The target is an HPt domain-containing protein from unclassified Bacteroidota, possibly a single domain of it.

Target sequence: MIQLDLSYLQTISRGDQTFIKEMLTMFLTTTFPELTELKQHAASQSLDMLGSTAHKMKAPIQILGVPVVSDLVLEIETIGKFHVGADSLPQKIELLEGYLKELENQINAILKA

Starting minibinder sequence: NPNETREEKIARLERKIEQQGKLIARYKSFVKELGDPSKLTKDIPSWLDNVDDDLKEKLKAAQ

Predicted structure:
């Protein structure tokens, strides 16, 4: 079970809950469409586009302080950029999806508080 | 939204662009208040700007 870490958002905003919630909402509305694109690029073996999509996903995930997920996105980006290890993409993307759904549940709980 | 009119879509996108601009401004204000940008990743401002650019492109296409 991964756990999001609001330390970064709390530090930069000095605990401004409206700002934190807006950033978390933007994470959900940005990241899940990008996950869908990632799956499509993997299915079509469009590795350059897959690398580009993974690149866009890095900053939103880094904000949430979850190194396991950030490292996984970096692995996927690297596969897409250098065209090495593509056989591992289905497993990595499935793992990423599971992580993002865990984060979504935690974010939704925060947005409801 | 398949039932959304062109005018409603334009109004919705205009509101989102305004909200995104305020979010970017608040982010920059928080960074200035910290006085030490080394605690920020390079990619966070880019992410905020990319969302802003995407919204503006969608608005242009809807007009």
């Amino acid at each position: 079970m991964i756990q999001l870490d609001l330390s970064y958002l709390q530090t930069i905003s000095r605990g401004d809950q409206t700002f934190i919630k807006e950033m978390l909402t933007m994470f959900l509305t940005t990241t899940f469409p990008e996950l869908t694109e990632l799956k499509q690029h993997a299915a079509s073996q469009s590795l350059d586009m897959l690398g580009s999509t993974a690149h866009k996903m890095k900053a939103p995930i880094q904000i949430l302080g979850v190194p396991v997920v950030s490292d996984l996105v970096l692995e996927i980006e690297t596969i897409g950029k250098f065209h090495v290890g593509a056989d591992s993409l289905p497993q990595k993307i499935e793992l990423l999806e599971g992580y993002l759904k865990e984060l979504e549940n935690q974010i939704n709980a925060i947005l409801k508080a | 939204n398949p039932n959304e009119t062109r005018e409603e879509k334009i109004a919705r996108l205009e509101r989102k662009i305004e909200q995104q601009g305020k979010l970017i401004a608040r982010y920059k204000s928080f960074v200035k208040e910290l006085g030490d940008p080394s605690k920020l990743t390079k990619d966070i401002p880019s992410w905020l700007d990319n969302v802003d650019d995407d919204l503006k492109e969608k608005l242009k296409a809807a007009q």

All structures and outcomes described here are computational predictions about the binding interface, not measurements.

The W47->T candidate is predicted to be a far worse binder than the template, meaning the best design so far, here the starting sequence. In the template, W47 on the binder's second helix lies against target M26, F27, P60 and I63, a nonpolar patch suited to a broad indole ring. With threonine there, the model cannot place the binder reliably. A short, partly polar side chain probably leaves most of that patch uncovered, and the substitution is dropped.

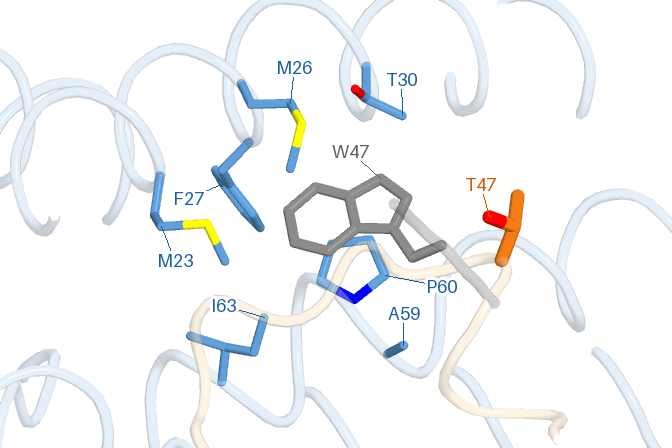
W47->T is overlaid on the template's pose near target M26, F27, P60 and I63, with the old side chain in gray, the new one in orange and target residues in blue. These views use one predicted model apiece and draw its polar contacts as dashes; the text counts only contacts that most of the models share.

Given D43->Y/W47->F, predicted binding drops sharply. Binder D43, also on the second helix, originally rests against target A59. Tyrosine adds considerable bulk there, while phenylalanine at 47 stays aromatic but is smaller than tryptophan. No dependable bound arrangement emerges, and the loss cannot be assigned to either substitution alone.

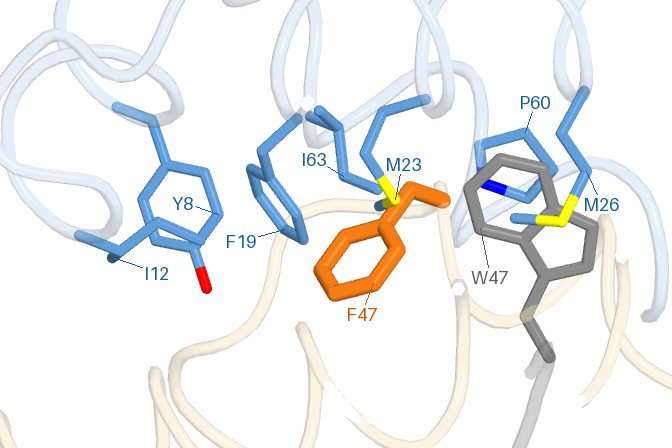
W47->F is overlaid on the template's pose among target M23, M26, P60 and I63.

For R26->E/V51->I, the computed consequence is much weaker binding. R26, on the binder's first helix, forms salt bridges with target D16 and E22 and leans on target F19. Glutamate would put a negative charge beside those acidic residues, a plausible source of repulsion. Isoleucine also enlarges binder V51, which meets target M26 from the second helix. The candidate's position on the target is uncertain, so either change may contribute.

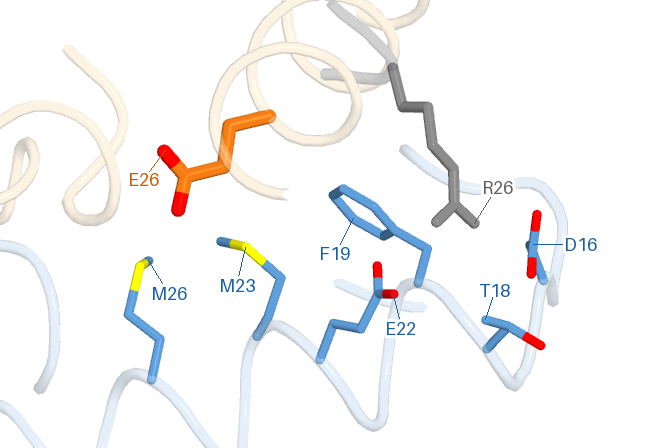
R26->E is overlaid on the template's pose beside target D16, F19 and E22.

Introducing D43->M/L48->F into the template greatly loosens its predicted grip. On the second helix, binder L48 sits against target M23 and M26, and D43 against target A59. Both replacements are hydrophobic, yet the complex cannot be modelled with confidence. A rigid phenyl ring may fit poorly against the methionines, or the lost charge at 43 may matter; the pair does not separate these possibilities.

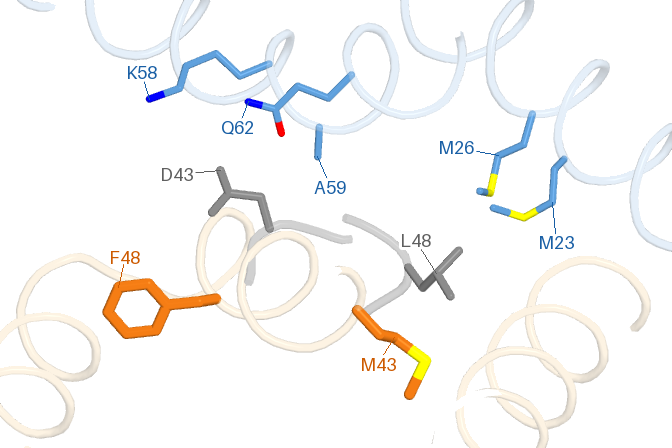
L48->F and D43->M are overlaid on the template's pose near target M23, M26, K58 and A59.

The L34->A candidate looks, in the prediction, like a better binder than the template. Leucine at this first-helix position contacts target I12, whereas alanine has no consistent contact with the target. The gains appear elsewhere on the helix: binder Y27 hydrogen-bonds to target Y8, binder V31 reaches target I12, and binder L23 meets target E22. Removing bulk may let the helix settle more favorably, outweighing the lost contact. This candidate becomes the template.

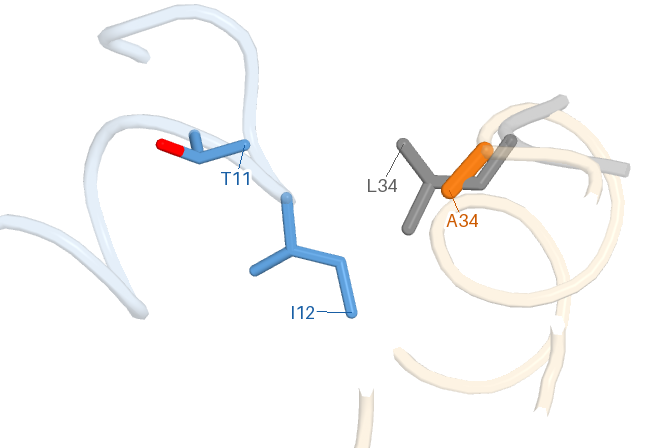
L34->A is shown beside target T11 and I12.

With E33->I, modelled binding falls steeply. E33, on the binder's first helix, only grazes R14 in a target loop, and the isoleucine candidate has no reliable placement. Such a marginal contact does not readily explain so large a loss. Glutamate may supply a useful opposite charge near the arginine, and it also suits an exposed helical site better than a branched hydrophobic residue does.

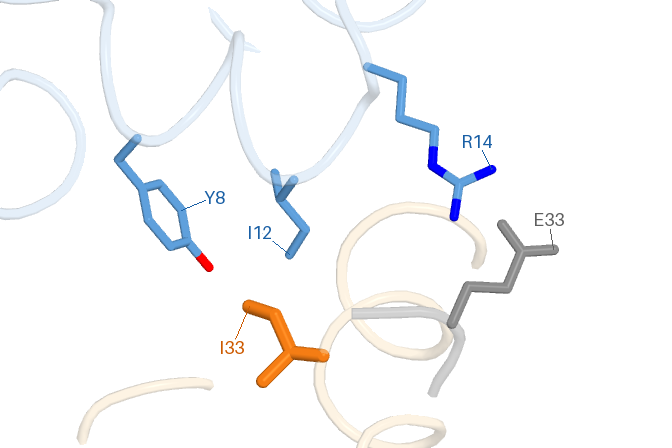
E33->I is overlaid on the template's pose near target I12 and R14.

The predicted effect of F30->W/D43->E is that binding worsens. Tryptophan on the first helix keeps the contacts that binder F30 makes with target I12, S13, D16 and F19. Binder D43 now only brushes target A59 and Q62, and the longer glutamate reaches a salt bridge with target K58. The contacts therefore do not account for the decline. The larger ring may fit less comfortably, but its effect is not isolated, and the template is unchanged.

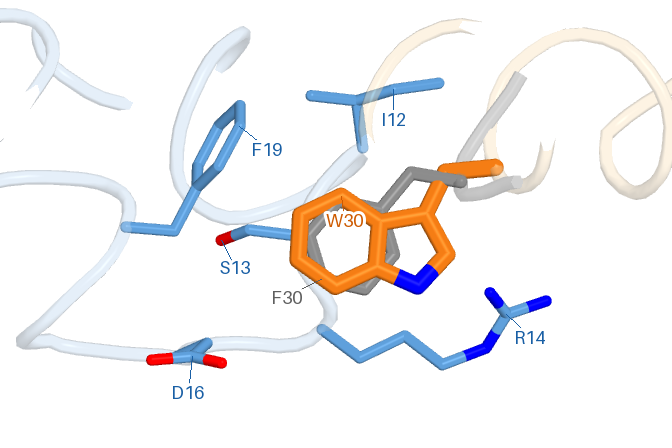
F30->W is shown with target I12, S13, D16 and F19.

Placing R26->K/I44->Y on the template weakens its computed hold substantially. Binder R26 has only slight contact with target D16 and F19 in this template, and lysine preserves its charge. Binder I44, on the second helix, fits against target Y8 and I63, where a long aromatic side chain with a polar tip could cause crowding. That remains an inference, because both positions change and the model finds no convincing docking.

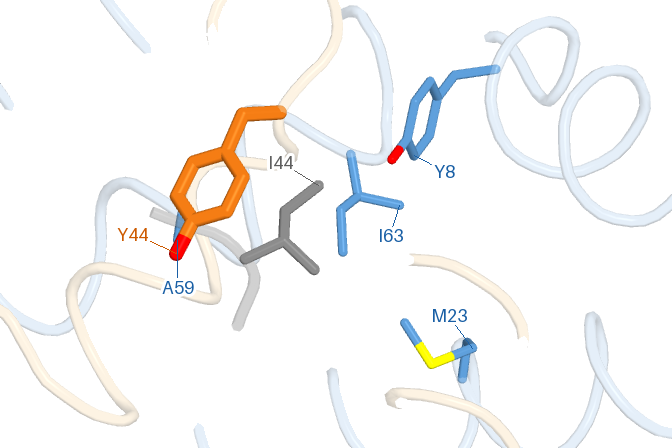
I44->Y is overlaid on the template's pose near target Y8, A59 and I63.

The E33->F/W47->L candidate is expected to bind far worse than the template. Binder W47 now hydrogen-bonds to target T30 as well as covering target M26, F27, P60 and I63. Leucine is hydrophobic, but has neither the ring's area nor its hydrogen-bond donor. Phenylalanine at 33 meanwhile removes the acidic group near target R14. The bound geometry is unresolved, and since other single substitutions at both sites are very costly, both changes are suspect.

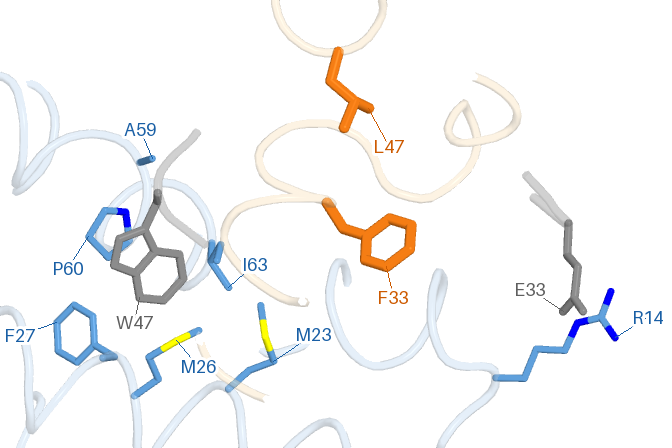
W47->L and E33->F are overlaid on the template's pose near target R14, M26, F27, P60 and I63.

Given R26->K alone, predicted binding drops. Lysine forms a salt bridge with target D16 and lies against target F19, both of which the template's arginine hardly reaches, so the contacts do not explain the result. Positive charge alone is evidently not enough to match arginine in the model. The loss is smaller than with R26->K/I44->Y, suggesting that the tyrosine adds a penalty in that pair.

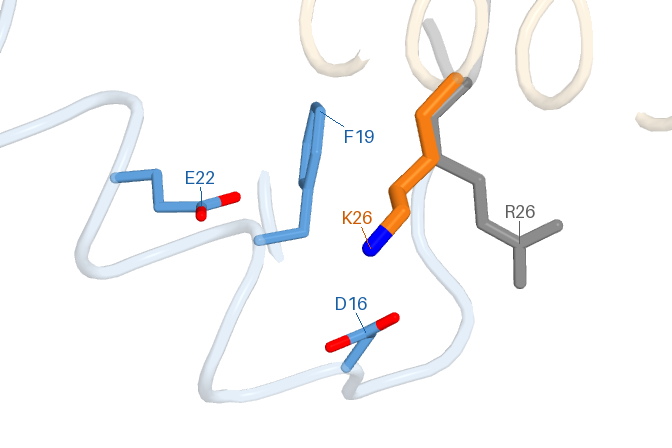
R26->K is shown with target D16, F19 and E22.

For L23->I, the modelled consequence is poorer binding. L23, on the binder's first helix, contacts target F19, E22, M23 and M26. Isoleucine keeps the others but no longer reaches target M26. The two side chains are the same size, so shape is the likely cause: isoleucine branches next to the backbone, whereas leucine carries its bulk farther out. The template keeps leucine.

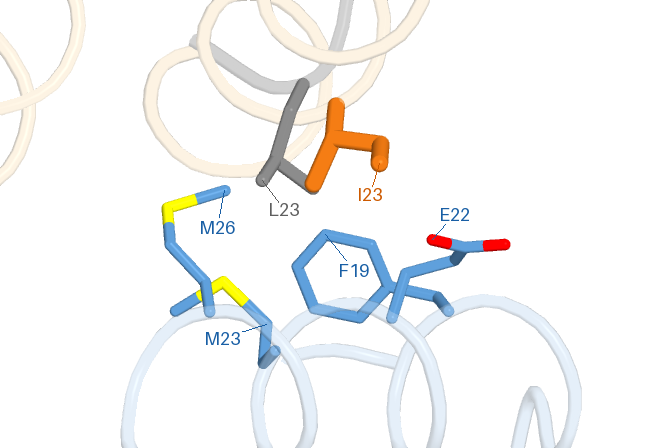
L23->I is shown among target F19, E22, M23 and M26.

Adding Q20->Y/F30->Q to the template loosens its predicted grip. On the first helix, binder Q20 merely skims target M26, while tyrosine rests on it and hydrogen-bonds to target T29. Glutamine at binder position 30, however, retains only target I12, giving up S13, D16 and F19. Losing the aromatic surface there probably outweighs the new contacts, although neither substitution is tested separately.

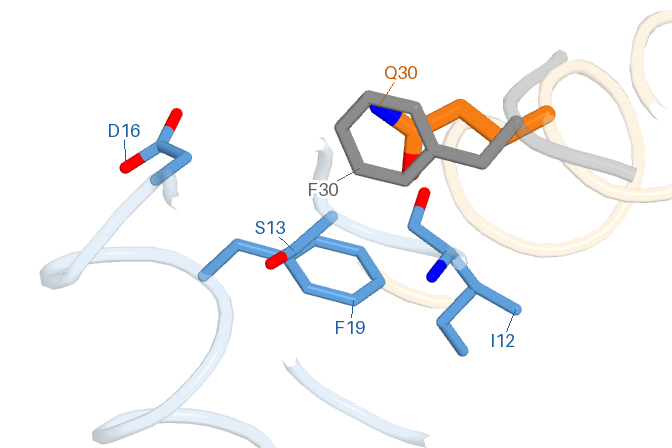
F30->Q is shown near target I12, S13, D16 and F19.

The L40->S/W47->F candidate is modelled as a much worse binder than the template. L40, on the binder's second helix, lies against target Y8, and serine offers little nonpolar surface in its place. Phenylalanine at 47 cannot reproduce tryptophan's hydrogen bond to target T30. No trustworthy complex is obtained. Both candidates containing W47->F fare very poorly, which casts suspicion on it, though each carries a second change.

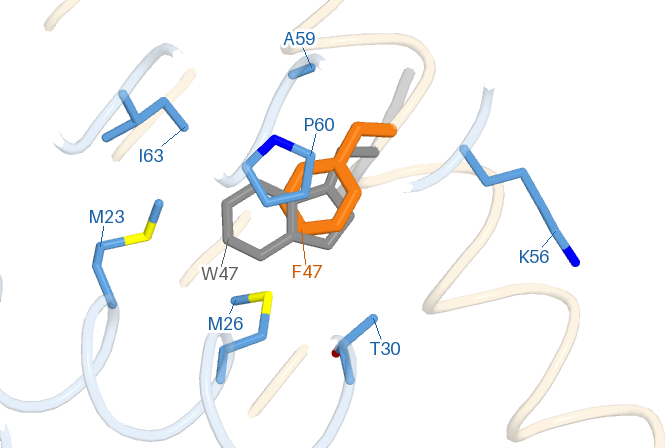
W47->F is shown with target M26, T30, P60 and I63.

With F30->Y/L48->M, computed binding rises. Tyrosine preserves the ring's contacts with target I12, S13, D16 and F19 and adds a hydrogen bond to target D16, a natural partner for its hydroxyl. Methionine at binder position 48 keeps the contacts with target M23 and M26, and its flexibility may help it conform to them. Binder V31 loses contact with target I12. The new hydrogen bond is a plausible reason for the gain, but the credit belongs to the pair, and both substitutions enter the template.

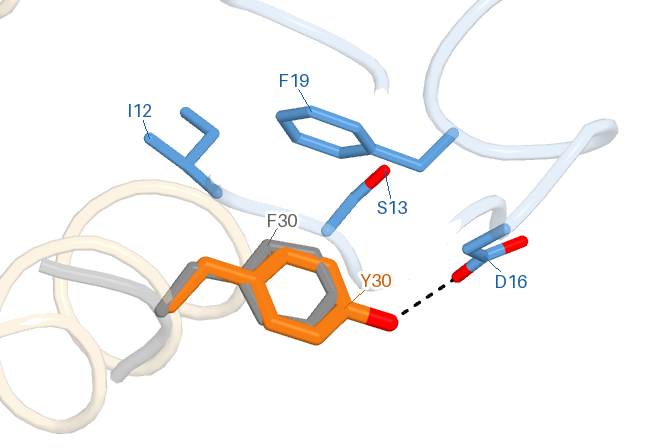
F30->Y is shown with target I12, S13, D16 and F19.

The predicted effect of T41->A/D54->G is that binding improves. Both sites lie on the binder's second helix. Position 41 only brushes target Y8 before and after the change, and position 54 has no persistent target contact as either residue. Direct contacts thus offer no explanation. The effect may act through the helix's conformation or the removal of a negative charge. Both substitutions are carried forward.

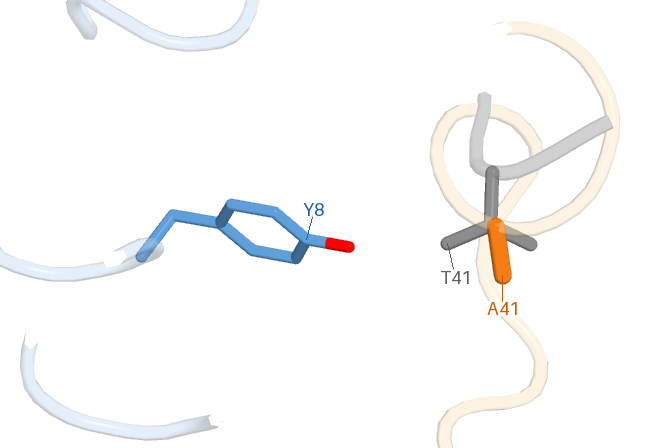
T41->A is shown near target Y8.

Introducing V51->T into the template greatly weakens its expected hold. Threonine keeps valine's contact with target M26 and also touches target T30, while binder Q20 gains contact with target M26. Binder W47, however, now merely rests against target T30, losing its hydrogen bond there and its contact with target I63. Exchanging a methyl group for a hydroxyl appears to disturb the neighboring tryptophan, at a cost the added contacts do not repay. Valine is retained.

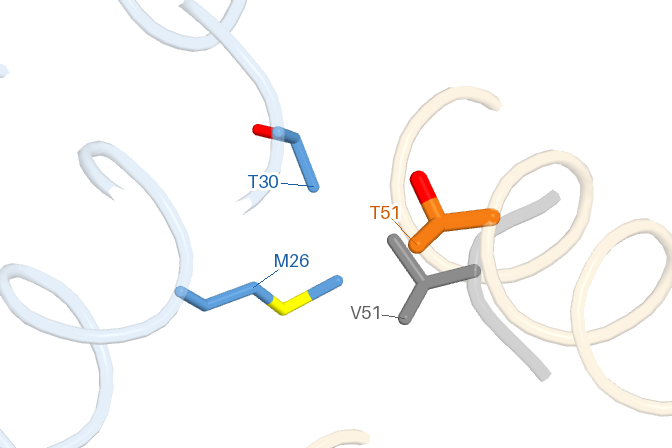
V51->T is shown beside target M26 and T30.

The best design overall carries F30->Y/L34->A/T41->A/L48->M/D54->G. It is predicted to bind far better than the starting design, and its interface is modelled with confidence.

Final minibinder sequence: NPNETREEKIARLERKIEQQGKLIARYKSYVKEAGDPSKLAKDIPSWMDNVDDGLKEKLKAAQ

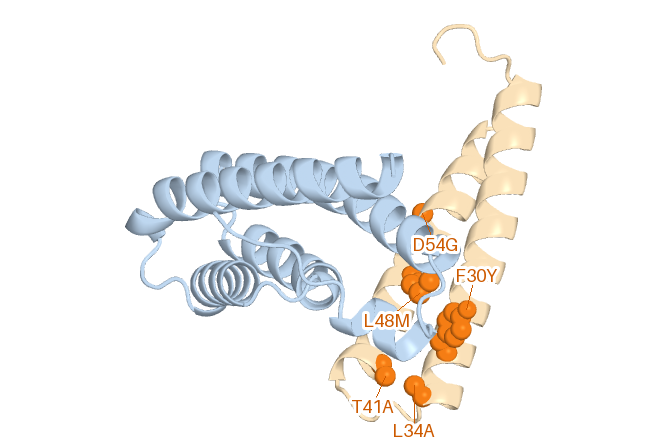
The final complex is shown with the target in pale blue, the binder in pale orange and the side chains that differ from the start as orange spheres.

The predictions favor a binder that covers this target's nonpolar surface with closely fitted side chains from two helices. On the second helix, they favor tryptophan at 47, spanning target M26, F27, P60 and I63 and hydrogen-bonding to target T30. Around it, they favor aliphatic residues: L40 and I44 toward target A59 and I63, methionine or leucine at 48 against target M23 and M26, and valine at 51 against target M26.

On the first helix, the predictions favor leucine at 23 against target F19 and M23, and tyrosines at 27 and 30, which cover target I12 and F19 while hydrogen-bonding to target Y8 and D16, respectively. Position 34 does better small, and alanine there does touch target I12 in the final model. Complementary charges border this core, with binder R26 paired to target E22 and binder E33 to target R14, while D36 in the binder's loop hydrogen-bonds to target Y8.

The predictions argue against shrinking W47, making 51 polar, replacing L23 with isoleucine, trading R26 for lysine or making 33 hydrophobic. With less certainty, because the evidence comes from paired substitutions, they also disfavor aromatic rings at 44 and 48, serine at 40, an acid at 26, and tryptophan or glutamine at 30.